Recognition of an archaeal WYL domain protein by a nanobody

A phenylalanine sits on a strand of the target, an archaeal WYL domain-containing protein, next to a tryptophan and among many arginines and lysines. A series of nanobody variants addresses this site, each made from and compared with the incumbent, the best design so far. Nothing has been assayed: the structures and all effects on binding are a model's predictions.

Target sequence: MTFLTVGFKVWTTLNMSEIICKAIREQKVLEFTYDGHHRKVEPYCHGQSKKGKESLRGYQIAGGSNSRRVPFWRLFTVAKMGNLTLTDETFNGNRPHYNPNDKDLSPIHCNI

Starting nanobody: EVQLVESGGGLVQPGGSLTLSCAASGFTVSDYLTAWYRQAPGKKRELVAGVTSDGYPDYMDSVKGRFTISRDNAKNSVYLQMNSLRAEDTAVYYCAAEDDTDQEILYWGQGTLVTVSS

Backbone model:
């Protein structure tokens, strides 16, 4: 486990969930590594997947992916995120096809 | 047994149209992201179009406006309508089901050949 150094000396999977919900509330872009690719993501909905894993529904706006499906909606497993960074870049939160009652997430912890 | 079976490929002239079908058995197609990939001779397999479990479609740029992906849950099937076909669309087309969360392809079809040639 490593320190999260954005003005705080605390980390865990719980801390990642708090960072994600802060990004969602403030409509700020997240950056992280995932499956060997850098991801730049507009976070929309955070909750537990059907498999019980902490997850993020986001719109990936830049970076790579194994399928090269970018830009596009993605469901990310939080535990697989590396170097999670809350950026100062904002987004409008109005992407078409966003469903705030995401059928793949229950419970939902925070959403736009 | 889990299967994806593609059909509808064939020989067509440039500017023509084809409809590809992908029939799924052994699983419910709407539980997954379902996609069409293609592989031309000497090229890597590439994503053509996909539809999420919620029914949201997307396409690679070179086929936008020409290809339409759709899903019929009652028939447990996915379709690719291909219009305004070009020689560059010549490839073996594969249907796949993906785990959207882990970007893992779970099932592949055997492929159907599309040849666009005069």
């Amino acid at each position: 486990m490593t320190f999260l150094t954005v003005g705080f000396k605390v980390w865990t999977t719980l801390n990642m969930s708090e960072i994600i919900c802060k990004a969602i509330r403030e409509q700020k872009v997240l950056e992280f590594t995932y499956d060997g690719h850098h991801r730049k993501v507009e976070p929309y909905c955070h909750g537990q997947s059907k498999k019980g894993k902490e997850s993020l529904r986001g719109y990936q706006i830049a970076g790579g992916s194994n399928s090269r499906r970018v830009p596009f909606w993605r469901l990310f497993t939080v535990a697989k995120m590396g170097n999670l960074t809350l950026t100062d870049e904002t987004f409008n939160g109005n992407r078409p096809h966003y469903n705030p009652n995401d059928k793949d997430l229950s419970p939902i912890h925070c959403n736009i | 047994e889990v299967q994806l079976v593609e059909s509808g490929g064939g020989l067509v002239q440039p500017g023509g149209s084809l409809t590809l079908s992908c029939a799924a058995s052994g699983f419910t197609v709407s539980d997954y992201l379902t996609a069409w990939y293609r592989q031309a001779p000497g090229k890597k397999r590439e994503l053509v179009a996909g539809v999420t479990s919620d029914g949201y479609p997307d396409y690679m740029d070179s086929v936008k406006g020409r290809f339409t992906i759709s899903r019929d849950n009652a028939k447990n099937s996915v379709y690719l309508q291909m219009n305004s076909l070009r020689a560059e669309d010549t490839a073996v087309y594969y249907c796949a089901a993906e785990d959207d969360t882990d970007q893992e392809i779970l099932y592949w079809g055997q492929g159907t050949l599309v040849t666009v040639s005069s």

Residues are numbered sequentially along each chain, not by an antibody scheme. At the start, the binder's CDR2 lies against target F72, W73, H97 and K103. Binder L33 in CDR1 and L47 in the framework meet target R69, while acidic residues of CDR3 pair with target R57, R69 and K80.

The first change is D54S, in CDR2, where the aspartate forms a salt bridge with target K103 but lies near the like charge of target D104. The variant is predicted to bind far better and becomes the incumbent. The serine hydrogen-bonds to target R57 and, through its backbone, to D104, while binder L47 and T52 gain contact with target F72 and W73, respectively. Relief of repulsion and a closer fit probably outweigh the lost salt bridge.

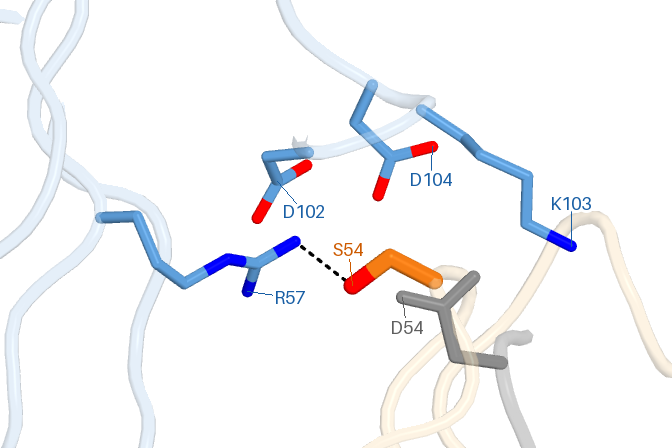
D54S beside target R57, D102, K103 and D104, with the old side chain gray, the new one orange and target residues blue. Each close-up shows one of several predicted models, with close polar atoms joined by dashes; the text follows the consensus of the predictions, so the two can differ.

G50I places a branched side chain in CDR2, where glycine only grazes target F72. This variant is predicted to bind worse. The isoleucine and binder T52 now rest against F72, but binder L33 and L47 lose contact with it. The added bulk seems to displace existing packing around the ring.

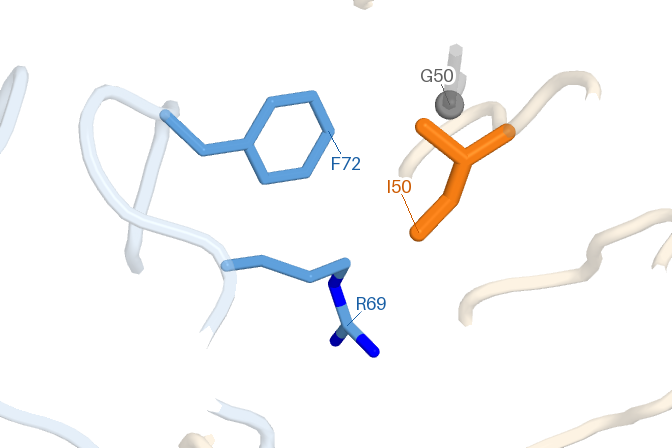
G50I with target R69 and F72.

G50M/D58L/D100Q/Q103F alters both CDR2 and CDR3. In the incumbent, G50 skims target F72, D58 lies against target Y59 and F72, D100 pairs with target R57, and Q103 brushes target D35, N66 and K80. The combination is predicted to bind far worse. It has no reliable modelled placement on the target, and the loss cannot be assigned to any one change.

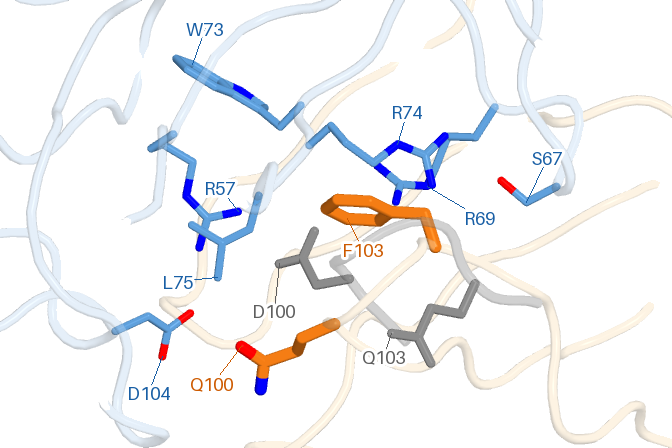
Q103F and D100Q laid onto the incumbent's pose, with target residues including R57, R74 and L75.

Y56N replaces a CDR2 tyrosine that lies against target R57, W73, H97, Y98 and N99, and hydrogen-bonds to target D102 and the N99 backbone. The design is predicted to bind worse. Asparagine keeps W73 and bonds to the H97 backbone, but is probably too small and polar to cover the surface the ring occupies.

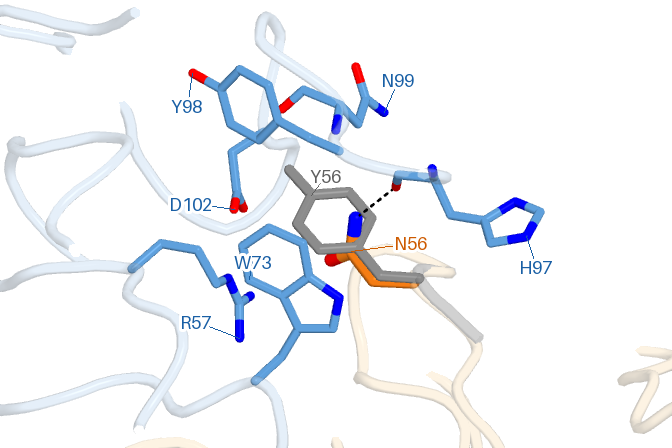
Y56N among target R57, W73, H97, Y98, N99 and D102.

S54Y puts an aromatic ring in place of the serine that bonds to target R57 and D104. The result is predicted to bind far worse. Tyrosine presses against both residues without either hydrogen bond, and binder Y56 loses touch with target Y98. This polar spot appears to suit a small side chain that lets the backbone approach.

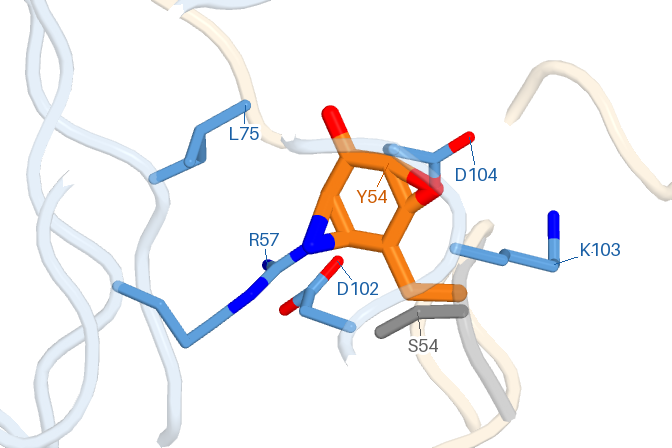
S54Y with target R57, L75, D102, K103 and D104.

Y56K substitutes a flexible cation for the tyrosine lodged among target R57, W73 and the loop from H97 to N99. With lysine, the nanobody is predicted to bind far worse. No dependable arrangement of the complex emerges, though a positive charge next to R57, on top of the lost ring, is a plausible cause.

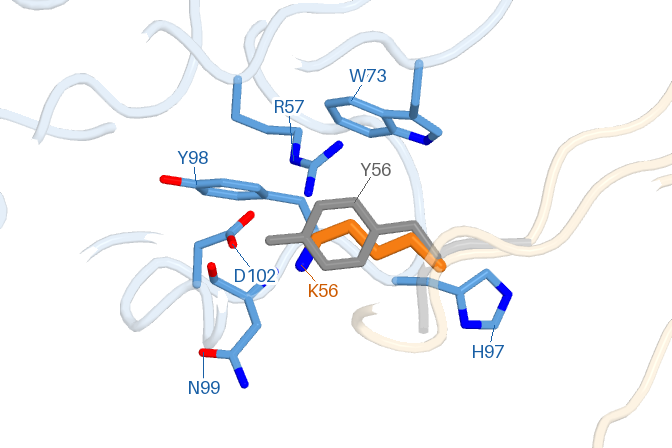
Y56K laid onto the incumbent's pose, near target R57, W73, H97 and Y98.

D58Y enlarges the CDR2 aspartate that hydrogen-bonds to target Y59 and rests against both Y59 and F72. This variant is predicted to bind far worse, and its position on the target is uncertain. Aromatic neighbors need not welcome another ring: the short carboxylate may fit a space, and accept a hydrogen bond, in a way tyrosine cannot.

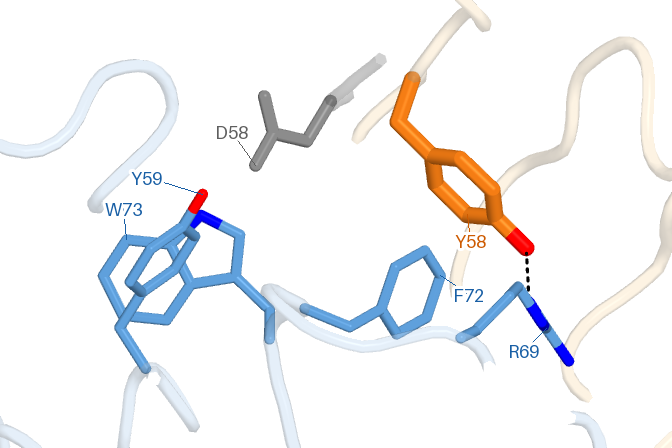
D58Y with target Y59, R69, F72 and W73.

Y56L/D100E/D102N/Q103L changes the tyrosine beside target W73 along with part of CDR3. There, binder D100 pairs with target R57, binder D102 pairs with target R39 and R74 and bonds to N66 and S67, and binder Q103 makes only glancing contact. The variant is predicted to bind about as well as the incumbent, which stays. Binder L56 retains target R57, W73, H97 and Y98, and E100 keeps its salt bridge while reaching target L75. Binder N102 nearly disengages, whereas L103 meets target Y34 and R74. Gains and losses may cancel.

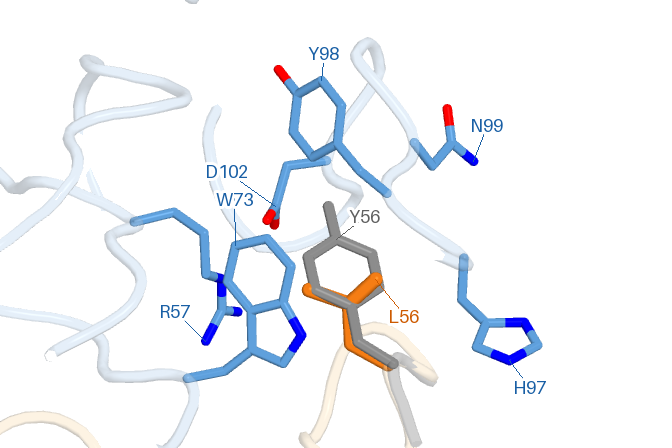
Y56L among target R57, W73, H97, Y98, N99 and D102.

G50V sets valine at the glycine that just reaches target F72. It is predicted to bind far worse. Valine contacts the ring, but binder L47 loses F72, T52 loses target W73, and Y56 loses target Y98. As with isoleucine, a side chain here seems to disturb its neighbors, although the contacts do not clearly explain why the smaller one costs more.

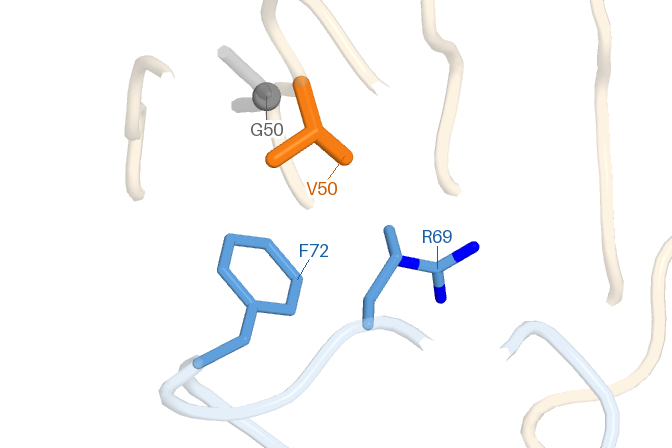
G50V with target R69 and F72.

S54L/P57L/D100M/D102Q replaces the serine bonded to target R57 and D104, the proline against target H97, and the aspartates paired with target R57, R39 and R74. Together these give a design that is predicted to bind far worse, with no trustworthy bound structure. Removing so much polar and charge complementarity could be responsible, but the separate effects are unknown.

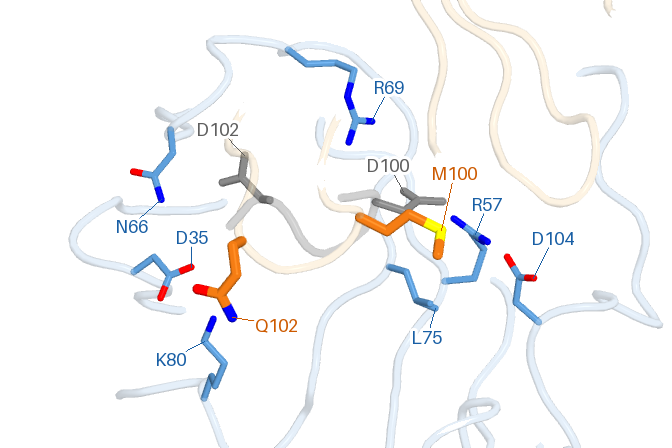
D102Q and D100M laid onto the incumbent's pose, with target residues including R57, N66, L75 and K80.

In CDR1, L33H exchanges a leucine that leans on target R69 and F72. The histidine variant is predicted to bind far worse and cannot be placed with confidence. A flat, polar ring is probably a poor substitute for leucine against the phenyl ring and the arginine's hydrocarbon stem.

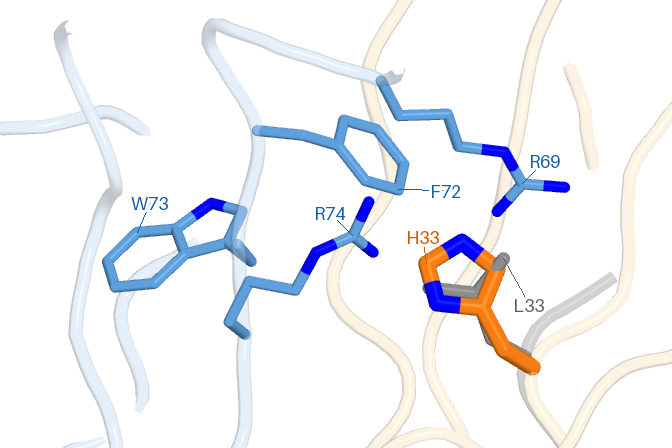
L33H with target R69, F72, W73 and R74.

S53N lengthens a CDR2 residue that hydrogen-bonds to target D104. The nanobody is then predicted to bind far worse. Asparagine keeps that bond, so the local contact does not explain the result. Farther away, binder L47 and D58 lose their packing with target F72 and Y59, respectively, which suggests a shift in how the binder sits.

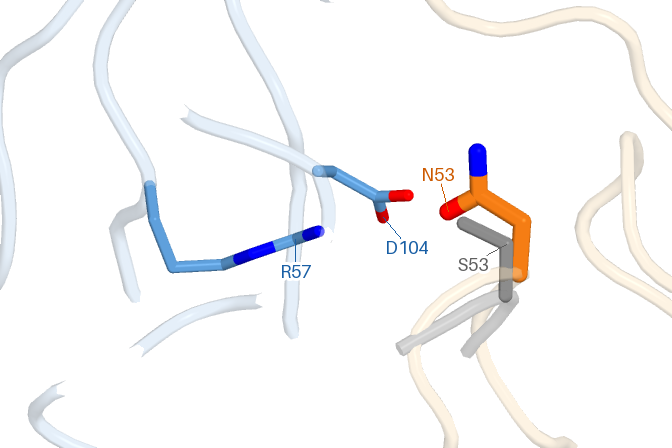
S53N with target R57 and D104.

Q103Y introduces a ring at a CDR3 glutamine that scarcely meets target D35, N66 and K80. This variant is predicted to bind far worse. With no settled structure, the reason is unclear, but a position with little contact does not necessarily have room for a large, rigid group.

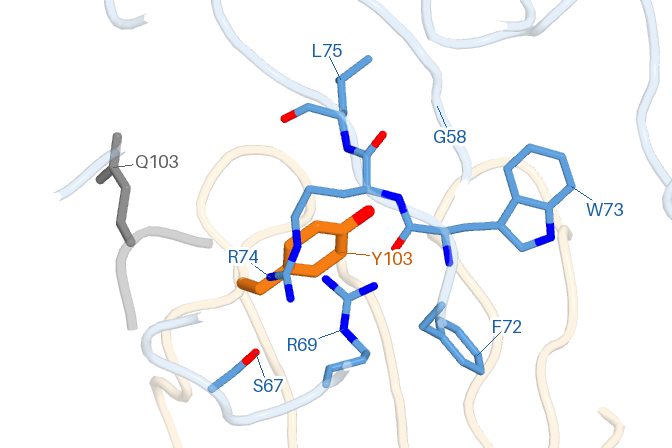
Q103Y laid onto the incumbent's pose, near target S67, R69, F72 and R74.

T101E adds an acid to CDR3, where threonine rests on target L75. The variant is predicted to bind far better and takes over as incumbent, carrying D54S with it. Glutamate keeps L75, hydrogen-bonds to target S49 and lies along target K51, which now forms salt bridges with binder D99 and D102. Although binder S54 loses its backbone bond to target D104, the longer side chain appears to draw CDR3 toward a basic patch that complements it.

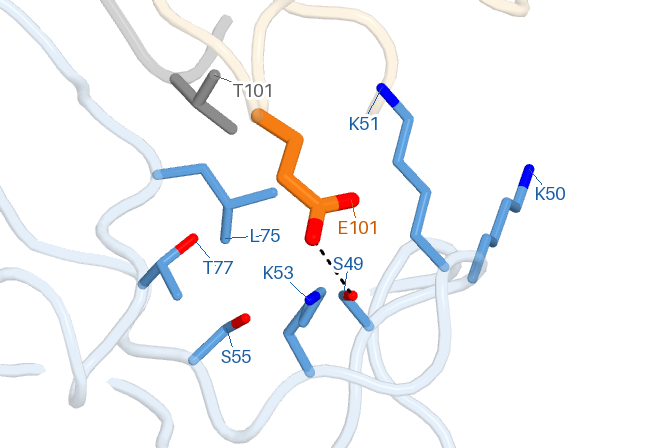
T101E with target residues including S49, K51, K53 and L75.

Y56L/P57I/D100E/E101Q changes the tyrosine against target R57 and W73, the proline on target H97, the aspartate paired with R57, and the glutamate bonded to target S49. This design is predicted to bind better and becomes the incumbent. Binder L56 packs against target R57, W73 and Y98, I57 keeps H97, and E100 adds target L75 to its salt bridge. Binder Q101 hydrogen-bonds to target S49, S55 and T77 and lies along K51 and K53. An amide both donates and accepts hydrogen bonds, which may suit this cluster of hydroxyls, but no single change can be credited.

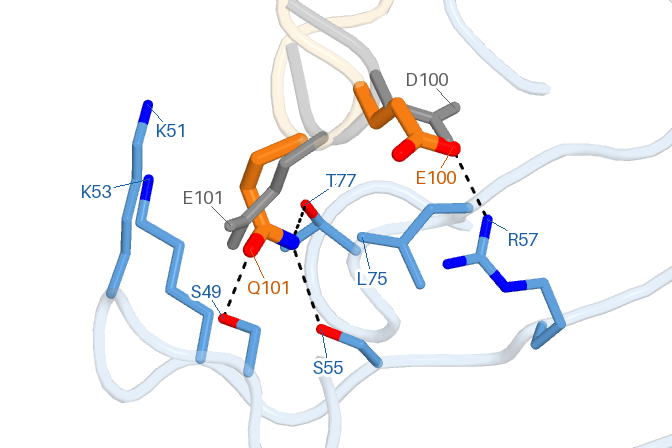
E101Q and D100E with target S49, K51, K53, S55, R57, L75 and T77.

E98M removes the charge from a CDR3 glutamate that bridges target R69 and R74. The methionine variant is predicted to bind far worse. The new side chain finds no lasting partner, and binder L33 loses R69, Q103 loses target Y34, and Q101 loses its backbone bond to target T77. The salt bridges likely anchor the surrounding interface.

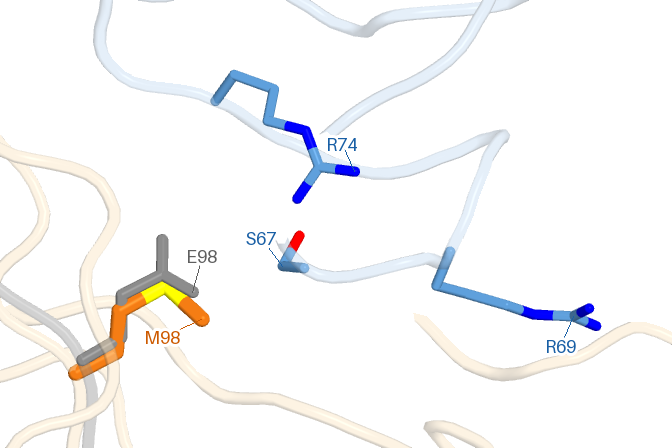
E98M with target S67, R69 and R74.

V51I/S53E/D99N/I105V spans CDR2 and CDR3. Beforehand, binder V51 grazes target F72, S53 bonds to target K103 and D104, D99 pairs with target K51, and I105 rests on target S67. The variant is predicted to bind far worse. Binder E53 loses those hydrogen bonds and brings a negative charge near D104, while I51, N99 and V105 make only faint contact. Repulsion and the lost salt bridge are both plausible causes, and neither is isolated.

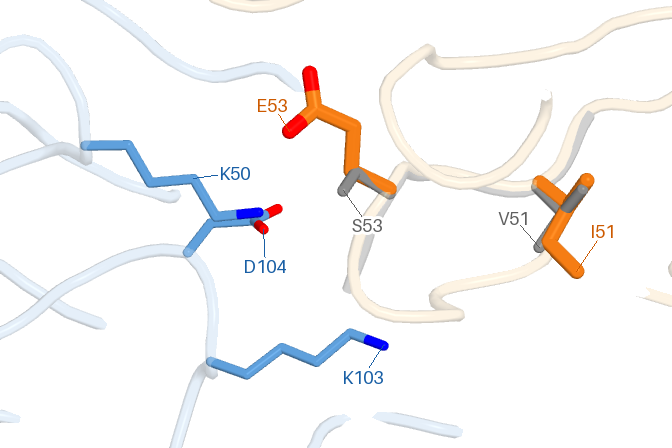
S53E and V51I with target K50, K103 and D104.

The best design overall carries D54S/Y56L/P57I/D100E/T101Q and is predicted to bind far better than the start, with a confidently modelled interface.

Final nanobody: EVQLVESGGGLVQPGGSLTLSCAASGFTVSDYLTAWYRQAPGKKRELVAGVTSSGLIDYMDSVKGRFTISRDNAKNSVYLQMNSLRAEDTAVYYCAAEDEQDQEILYWGQGTLVTVSS

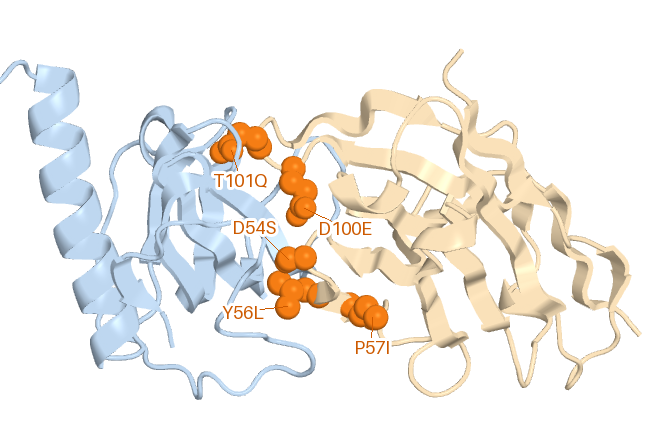
The whole final complex, with the target pale blue, the binder pale orange and side chains that differ from the start as orange spheres.

The predictions favor a binder that covers the target's aromatic residues without crowding them. Leucines at binder positions 33 and 47 meet target R69 and F72, glycine at 50 leaves room, and aspartate at 58 bonds to target Y59. Position 56 suits a sizable hydrophobic surface against target W73 and Y98, supplied by tyrosine or, alongside other changes, leucine. Near target D104, small, neutral hydrogen-bonding residues are preferred, with serine at both 53 and 54.

In CDR3, the predictions favor acids at 98, 99, 100 and 102, facing target R69, R74, K51 and R57, with the clearest evidence for E98. Position 101 suits a long polar side chain, glutamate or glutamine, that reaches target S49. They argue against bulk at 50, acids or larger residues at 53 and 54, asparagine or lysine at 56, histidine at 33, aromatic rings at 58 and 103, and loss of the charge at 98.